The target is the death domain of rat tumor necrosis factor receptor superfamily member 1A.

Target sequence: PAMLYAVVDGVPPTRWKEFMRLLGLSEHEIERLELQNGRCLREAHYSMLEAWRRRTPRHEATLDVVGRVLCDMNLRGCLENIRETL

Starting minibinder: SHILASLLFWFDDEELARRIYRTIMRIVGGLGHLSKKELERIIKIVMKELKKEFPQLDKDDEIVITGILRNMN

All structures and outcomes described here are computed predictions, plausible but not confirmed by measurement.

Problem. With Phe9Leu in the binder's first helix, would you expect a stronger or weaker binder?

Solution. Weaker, by prediction. Phe9 nestles among the target's Met3, Leu4, Val7, Trp52, Thr62, Leu63 and Val66, whereas the leucine candidate cannot be placed reliably. Leucine probably fills this largely hydrophobic pocket less well. The starting design remains the incumbent, the best so far.

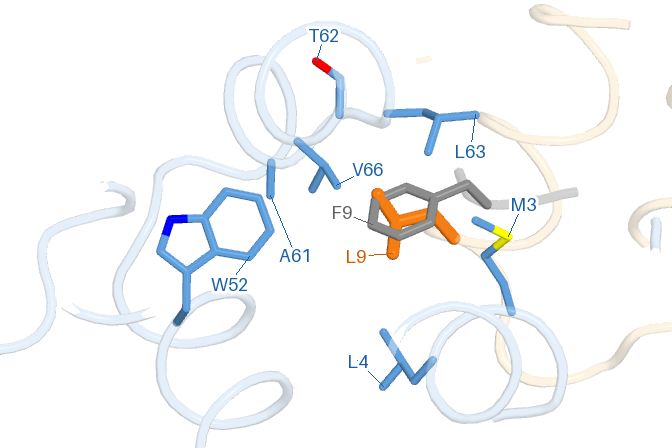
Phe9Leu, with the old side chain gray, the new one orange, and target Met3, Leu4, Trp52 and Leu63 among the residues in blue. Each close-up shows one of several predicted models, with close polar atoms joined by dashes; the text counts only contacts that most of the models share.

Problem. Would His2Val, also in the first helix, cost the binder some grip?

Solution. No, its predicted grip stays about the same, and the incumbent stands. His2 rests against target Arg83, but the candidate's binding position is uncertain, so contacts cannot explain why valine is tolerated.

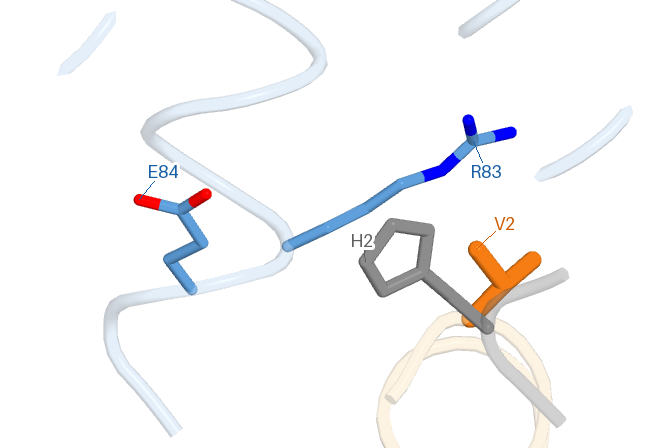
His2Val beside target Arg83 and Glu84.

Problem. How does Glu14Asp, in the binder's second helix, affect the thermodynamic favourability of binding?

Solution. It is predicted to go up. Glu14 has no lasting target contact, while Asp14 grazes the target's Pro1 and Ala2. The shorter side chain may hold its carboxylate better beside the start of a target helix, where backbone amides are available. This candidate becomes the incumbent.

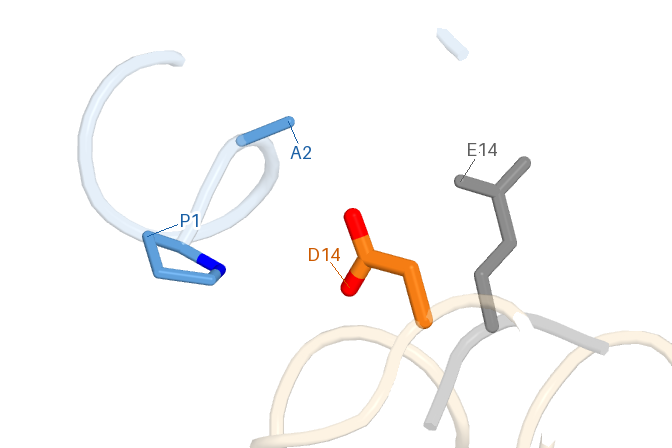
Glu14Asp beside target Pro1 and Ala2.

Problem. Would you call the binder stronger or weaker after Ile63Val in its fourth helix?

Solution. Neither; predicted binding is comparable. Both side chains only brush target His59, so removing a carbon probably costs little. The incumbent keeps Ile63.

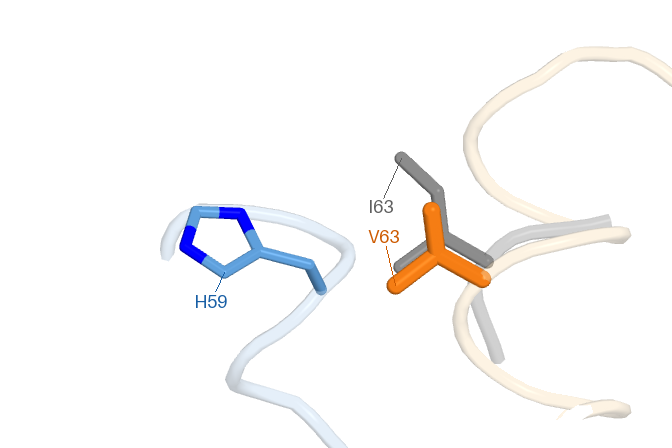
Ile63Val beside target His59.

Problem. Would Leu8Met/Asp14Glu, in the binder's first and second helices, loosen its grip?

Solution. Yes, the modelled grip loosens greatly. In the incumbent, Leu8 lies against target Met3 and Leu86, and Asp14 grazes target Pro1 and Ala2; the candidate has no dependable placement. Restoring glutamate undoes an earlier gain, and flexible methionine may fit less snugly, though its share is unknown. Both mutations are dropped.

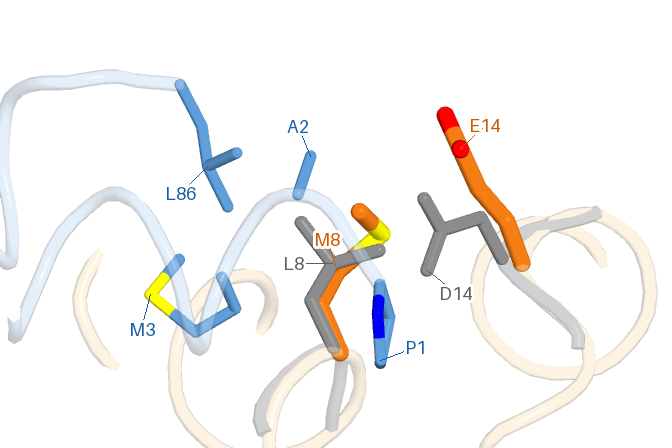
Leu8Met/Asp14Glu with target Pro1, Ala2, Met3 and Leu86.

Problem. What does Phe9Ile/Ile63Gln do to the favourability of binding?

Solution. It falls sharply in the prediction, and the incumbent stays. No trustworthy arrangement emerges to show new contacts. Binder Phe9 fills the pocket and hydrogen-bonds through its backbone to target Arg53, while Ile63 merely skims target His59. Losing the ring is the likelier cause, although the mutations are not separated.

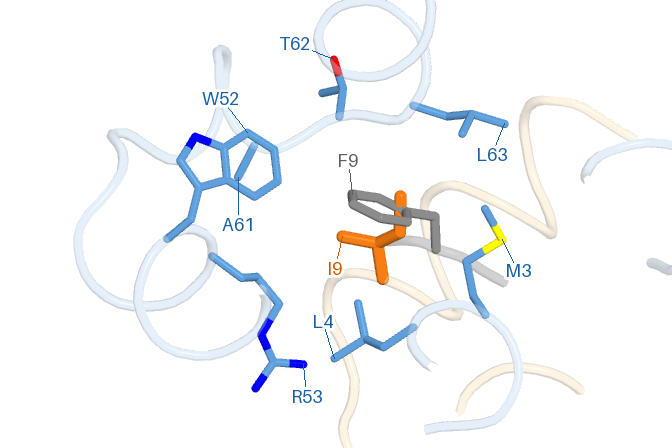
Phe9Ile amid target Met3, Leu4, Trp52, Arg53 and Leu63.

Problem. Does Asp60Glu, in the fourth helix, make a stronger or weaker binder?

Solution. Neither; computed binding is much as before. Either acid lies against target Arg58 and forms a salt bridge with it, which probably explains the tie. Binder Trp10 gains contact with target Thr62, without evident benefit. The incumbent is unchanged.

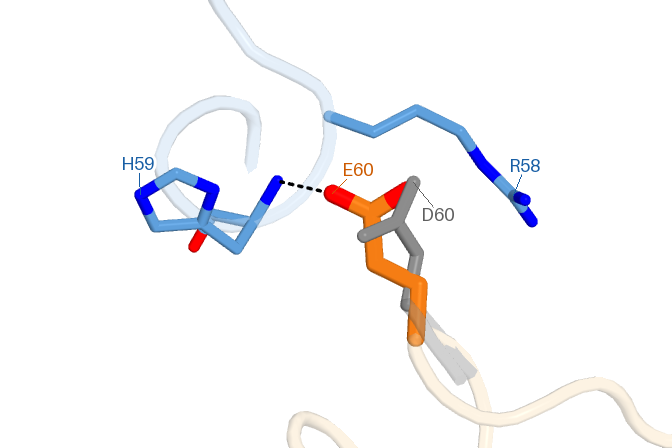
Asp60Glu beside target Arg58 and His59.

Problem. Would the binder lose grip with Trp10Tyr/Val64Thr, in its first and fourth helices?

Solution. No, its predicted grip tightens greatly. Trp10 simply leans on target Arg58; Tyr10 keeps that contact, adds a hydrogen bond to it, and bonds through its backbone to target Arg53, as Phe9 ceases to. Val64 sits against target Thr62, whereas Thr64 only skims Arg58, His59 and Thr62. Binder Asp60 trades its Arg58 salt bridge for a hydrogen bond to His59. The revised network may suit this polar patch, but neither mutation can be credited alone. Both enter the incumbent.

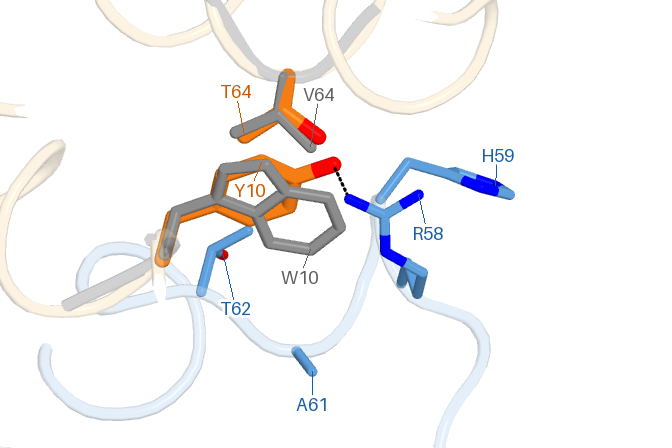
Trp10Tyr/Val64Thr with target Arg58, His59, Ala61 and Thr62.

Problem. How is the favourability of binding affected by His2Ala/Phe9Met?

Solution. It is predicted to drop steeply. The binder gives up both the histidine against target Arg83 and the ring in the pocket, and where it then sits is unclear. Methionine is probably a poor substitute for a rigid, flat ring, though alanine may contribute. The incumbent holds.

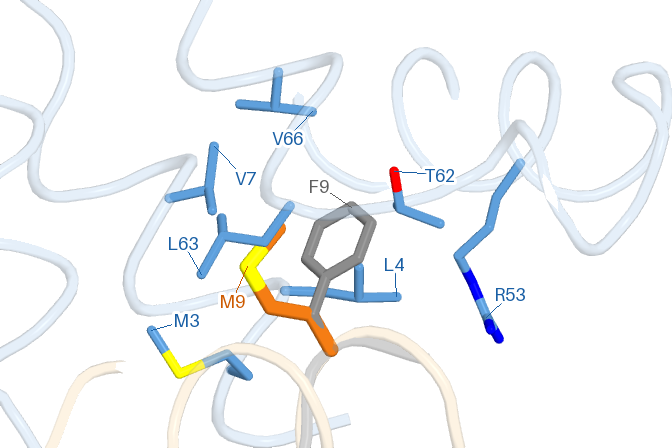
Phe9Met, overlaid on the earlier design's pose, among target Met3, Leu4, Val7, Arg53 and Leu63.

Problem. Would Leu4Phe/Ala5Tyr, in the binder's first helix, strengthen or weaken binding?

Solution. It is predicted to weaken it greatly. Binder Leu4 brushes target Leu86, but Phe4 finds no steady partner. Ala5 fits against target Met3 and Arg83; Tyr5 contacts Arg83 and Leu86 and hydrogen-bonds to the Arg83 backbone. Meanwhile binder His2, Leu8 and Phe9 lose target Arg83, Leu86 and Val7 respectively, suggesting that added bulk displaces the helix. Neither mutation is kept.

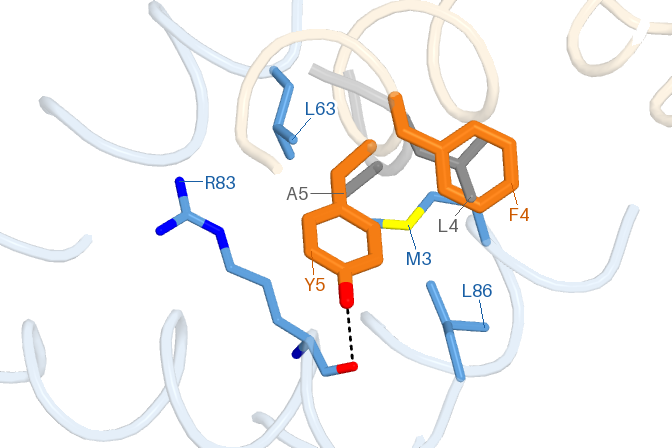
Leu4Phe/Ala5Tyr with target Met3, Leu63, Arg83 and Leu86.

Problem. Would Ser1Ala/Phe9Trp, at the binder's tip and in its first helix, cost it grip?

Solution. Yes, a great deal in the model, so the incumbent remains. Ala1 loses serine's faint contact with target Arg83. Trp9 stays in the pocket, exchanging target Val7 for Leu49 and hydrogen-bonding to Arg53 and the Ala61 backbone, while binder Asp14 bonds to the target's Ala2 backbone. However, target Arg58 loses its hydrogen bond with Tyr10, salt bridge with Asp58 and packing with Asp60. The larger ring may shift the binder, gaining local bonds at the neighbouring patch's expense.

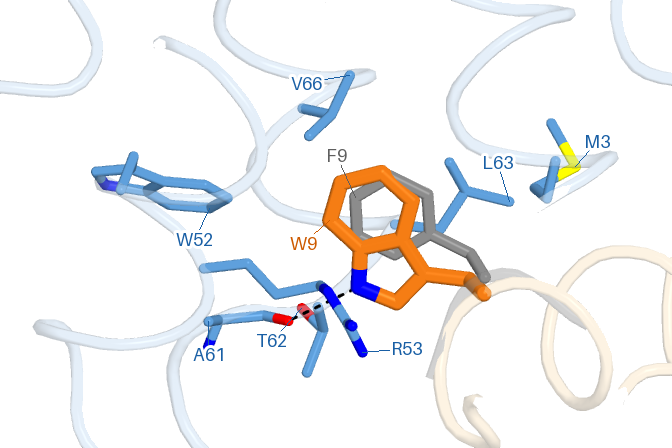
Phe9Trp amid target Met3, Trp52, Arg53, Ala61 and Leu63.

Problem. How does Asn71Lys, in the binder's fourth helix, change the favourability of binding?

Solution. It is essentially unaffected in the prediction. Asn71 hardly reaches target Asp64; Lys71 lies against it and forms a salt bridge, but also approaches the target's positive Arg68. Repulsion may offset the attraction. New hydrogen bonds from binder Phe9 and Asp14 to target Arg53 and Ala2 bring no net gain either. Asn71 stays.

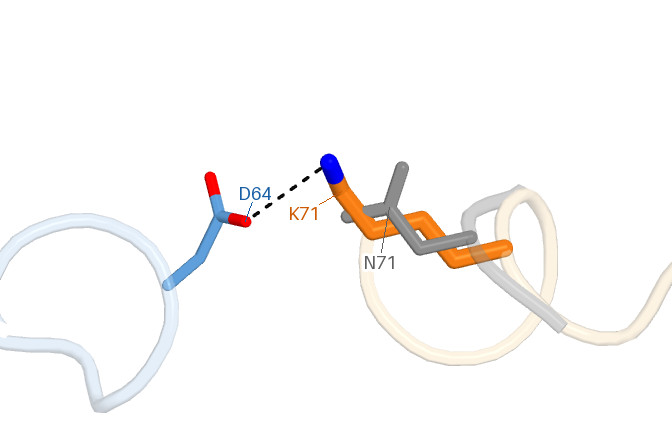
Asn71Lys beside target Asp64.

Problem. With His2Ile, is the binder stronger or weaker?

Solution. Weaker, as modelled, so His2 stays. Histidine rests on target Arg83, which isoleucine scarcely reaches. Lost packing may matter, but the similar valine is tolerated in the starting design, and the contacts do not explain that difference.

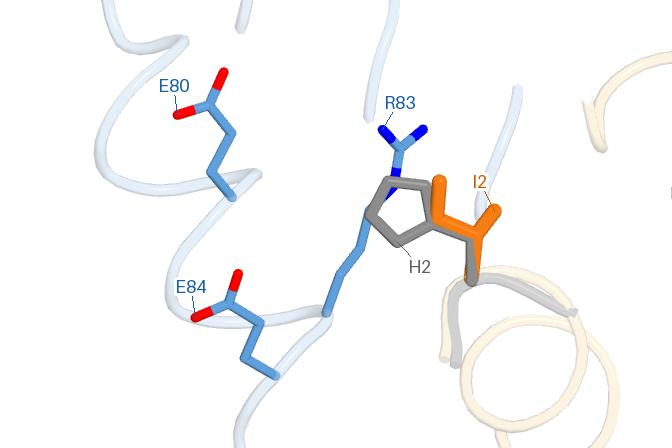
His2Ile near target Glu80, Arg83 and Glu84.

Problem. Would Ala5Tyr alone loosen the binder's grip?

Solution. Yes, the predicted grip loosens severely. Tyr5 again gains target Leu86 and a hydrogen bond to the Arg83 backbone while giving up Met3. Binder Leu8 loses target Leu86, and Phe9 loses target Val7 and Arg53. Tyrosine thus does harm without Leu4Phe, probably by wedging the surfaces apart. The incumbent keeps Ala5.

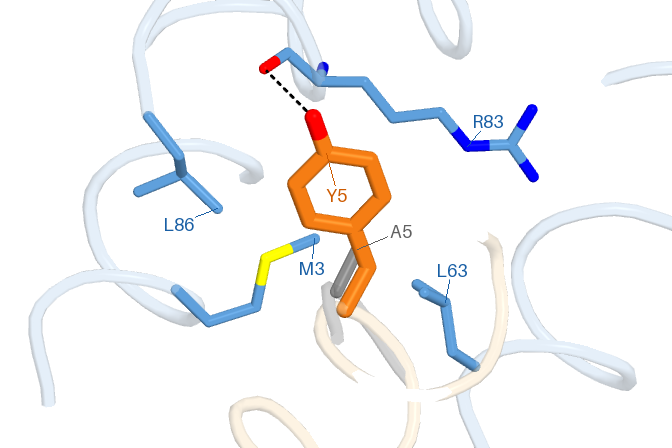
Ala5Tyr with target Met3, Leu63, Arg83 and Leu86.

Problem. What happens to the favourability of binding with His2Ile/Met47Ile, in the binder's first and third helices?

Solution. It is computed to go down. Here Ile2 maintains contact with target Arg83, and neither residue at binder position 47 steadily touches the target. Binder Asp60 loses its hydrogen bond to target His59. The decline resembles that of His2Ile alone, though its structural cause is unclear. The incumbent stands.

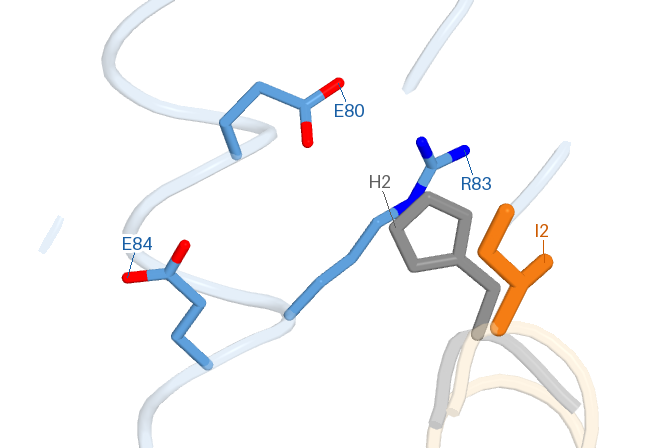
His2Ile beside target Glu80, Arg83 and Glu84.

Problem. Would Asp60Glu/Thr64Val, both in the fourth helix, give a stronger or weaker binder?

Solution. Stronger, by prediction. Glu60 keeps aspartate's contact with target Arg58 and hydrogen bond to His59, and adds a salt bridge to Arg58. Val64 settles against target His59 and Thr62, which threonine only skims, although binder Ile63 loses its His59 contact. Longer reach and better packing may both help; Asp60Glu alone is neutral in an earlier incumbent, so the credit cannot be assigned. Both mutations are kept.

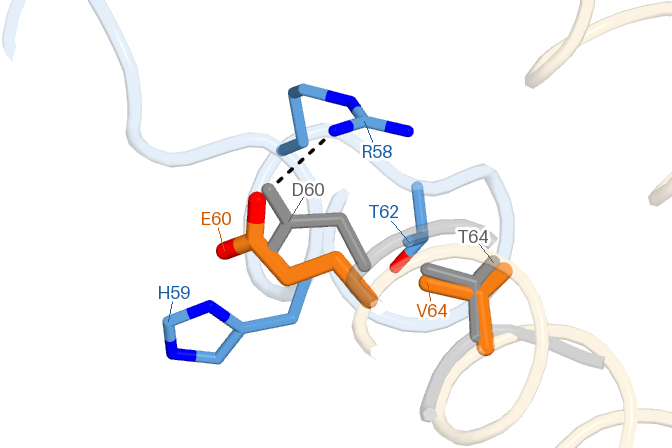
Asp60Glu/Thr64Val with target Arg58, His59 and Thr62.

This candidate is the best overall. It differs from the start by Trp10Tyr/Glu14Asp/Asp60Glu and is predicted to bind far better.

Final sequence: SHILASLLFYFDDDELARRIYRTIMRIVGGLGHLSKKELERIIKIVMKELKKEFPQLDKEDEIVITGILRNMN

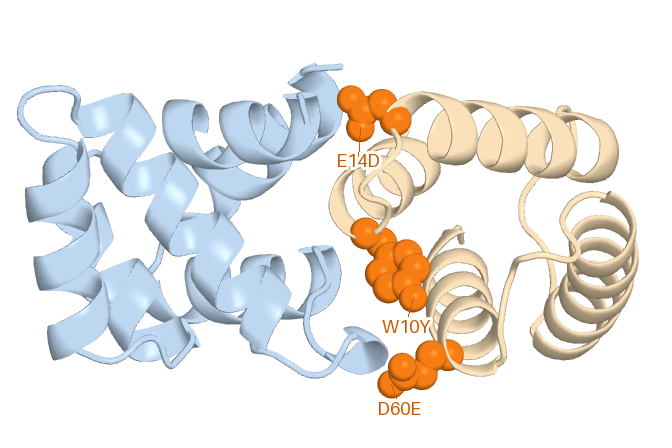
The final complex, with the target pale blue, the binder pale orange and the side chains changed by Trp10Tyr/Glu14Asp/Asp60Glu as orange spheres.

The predictions favour a binder anchored by Phe9 in the hydrophobic pocket around target Met3, Leu4, Trp52 and Leu63. Beside it they favour a small Ala5, Leu8 against target Met3 and Leu86, and His2 against target Arg83. The target's basic patch suits acids and hydrogen-bonding partners: binder Asp12 pairs with Arg53, while Tyr10, Asp58, Glu60 and Asp61 surround Arg58. Binder Val64 supplies compact nonpolar contact with target His59 and Thr62, and the short Asp14 meets the target's Ala2 backbone.

The predictions argue against replacing Phe9 with either aliphatic residues or tryptophan, and against tyrosine at binder position 5 or isoleucine at position 2. Trimming binder Ile63 or adding a positive charge at position 71 offers little, and a new hydrogen bond appears to be a poor trade when it disturbs established contacts.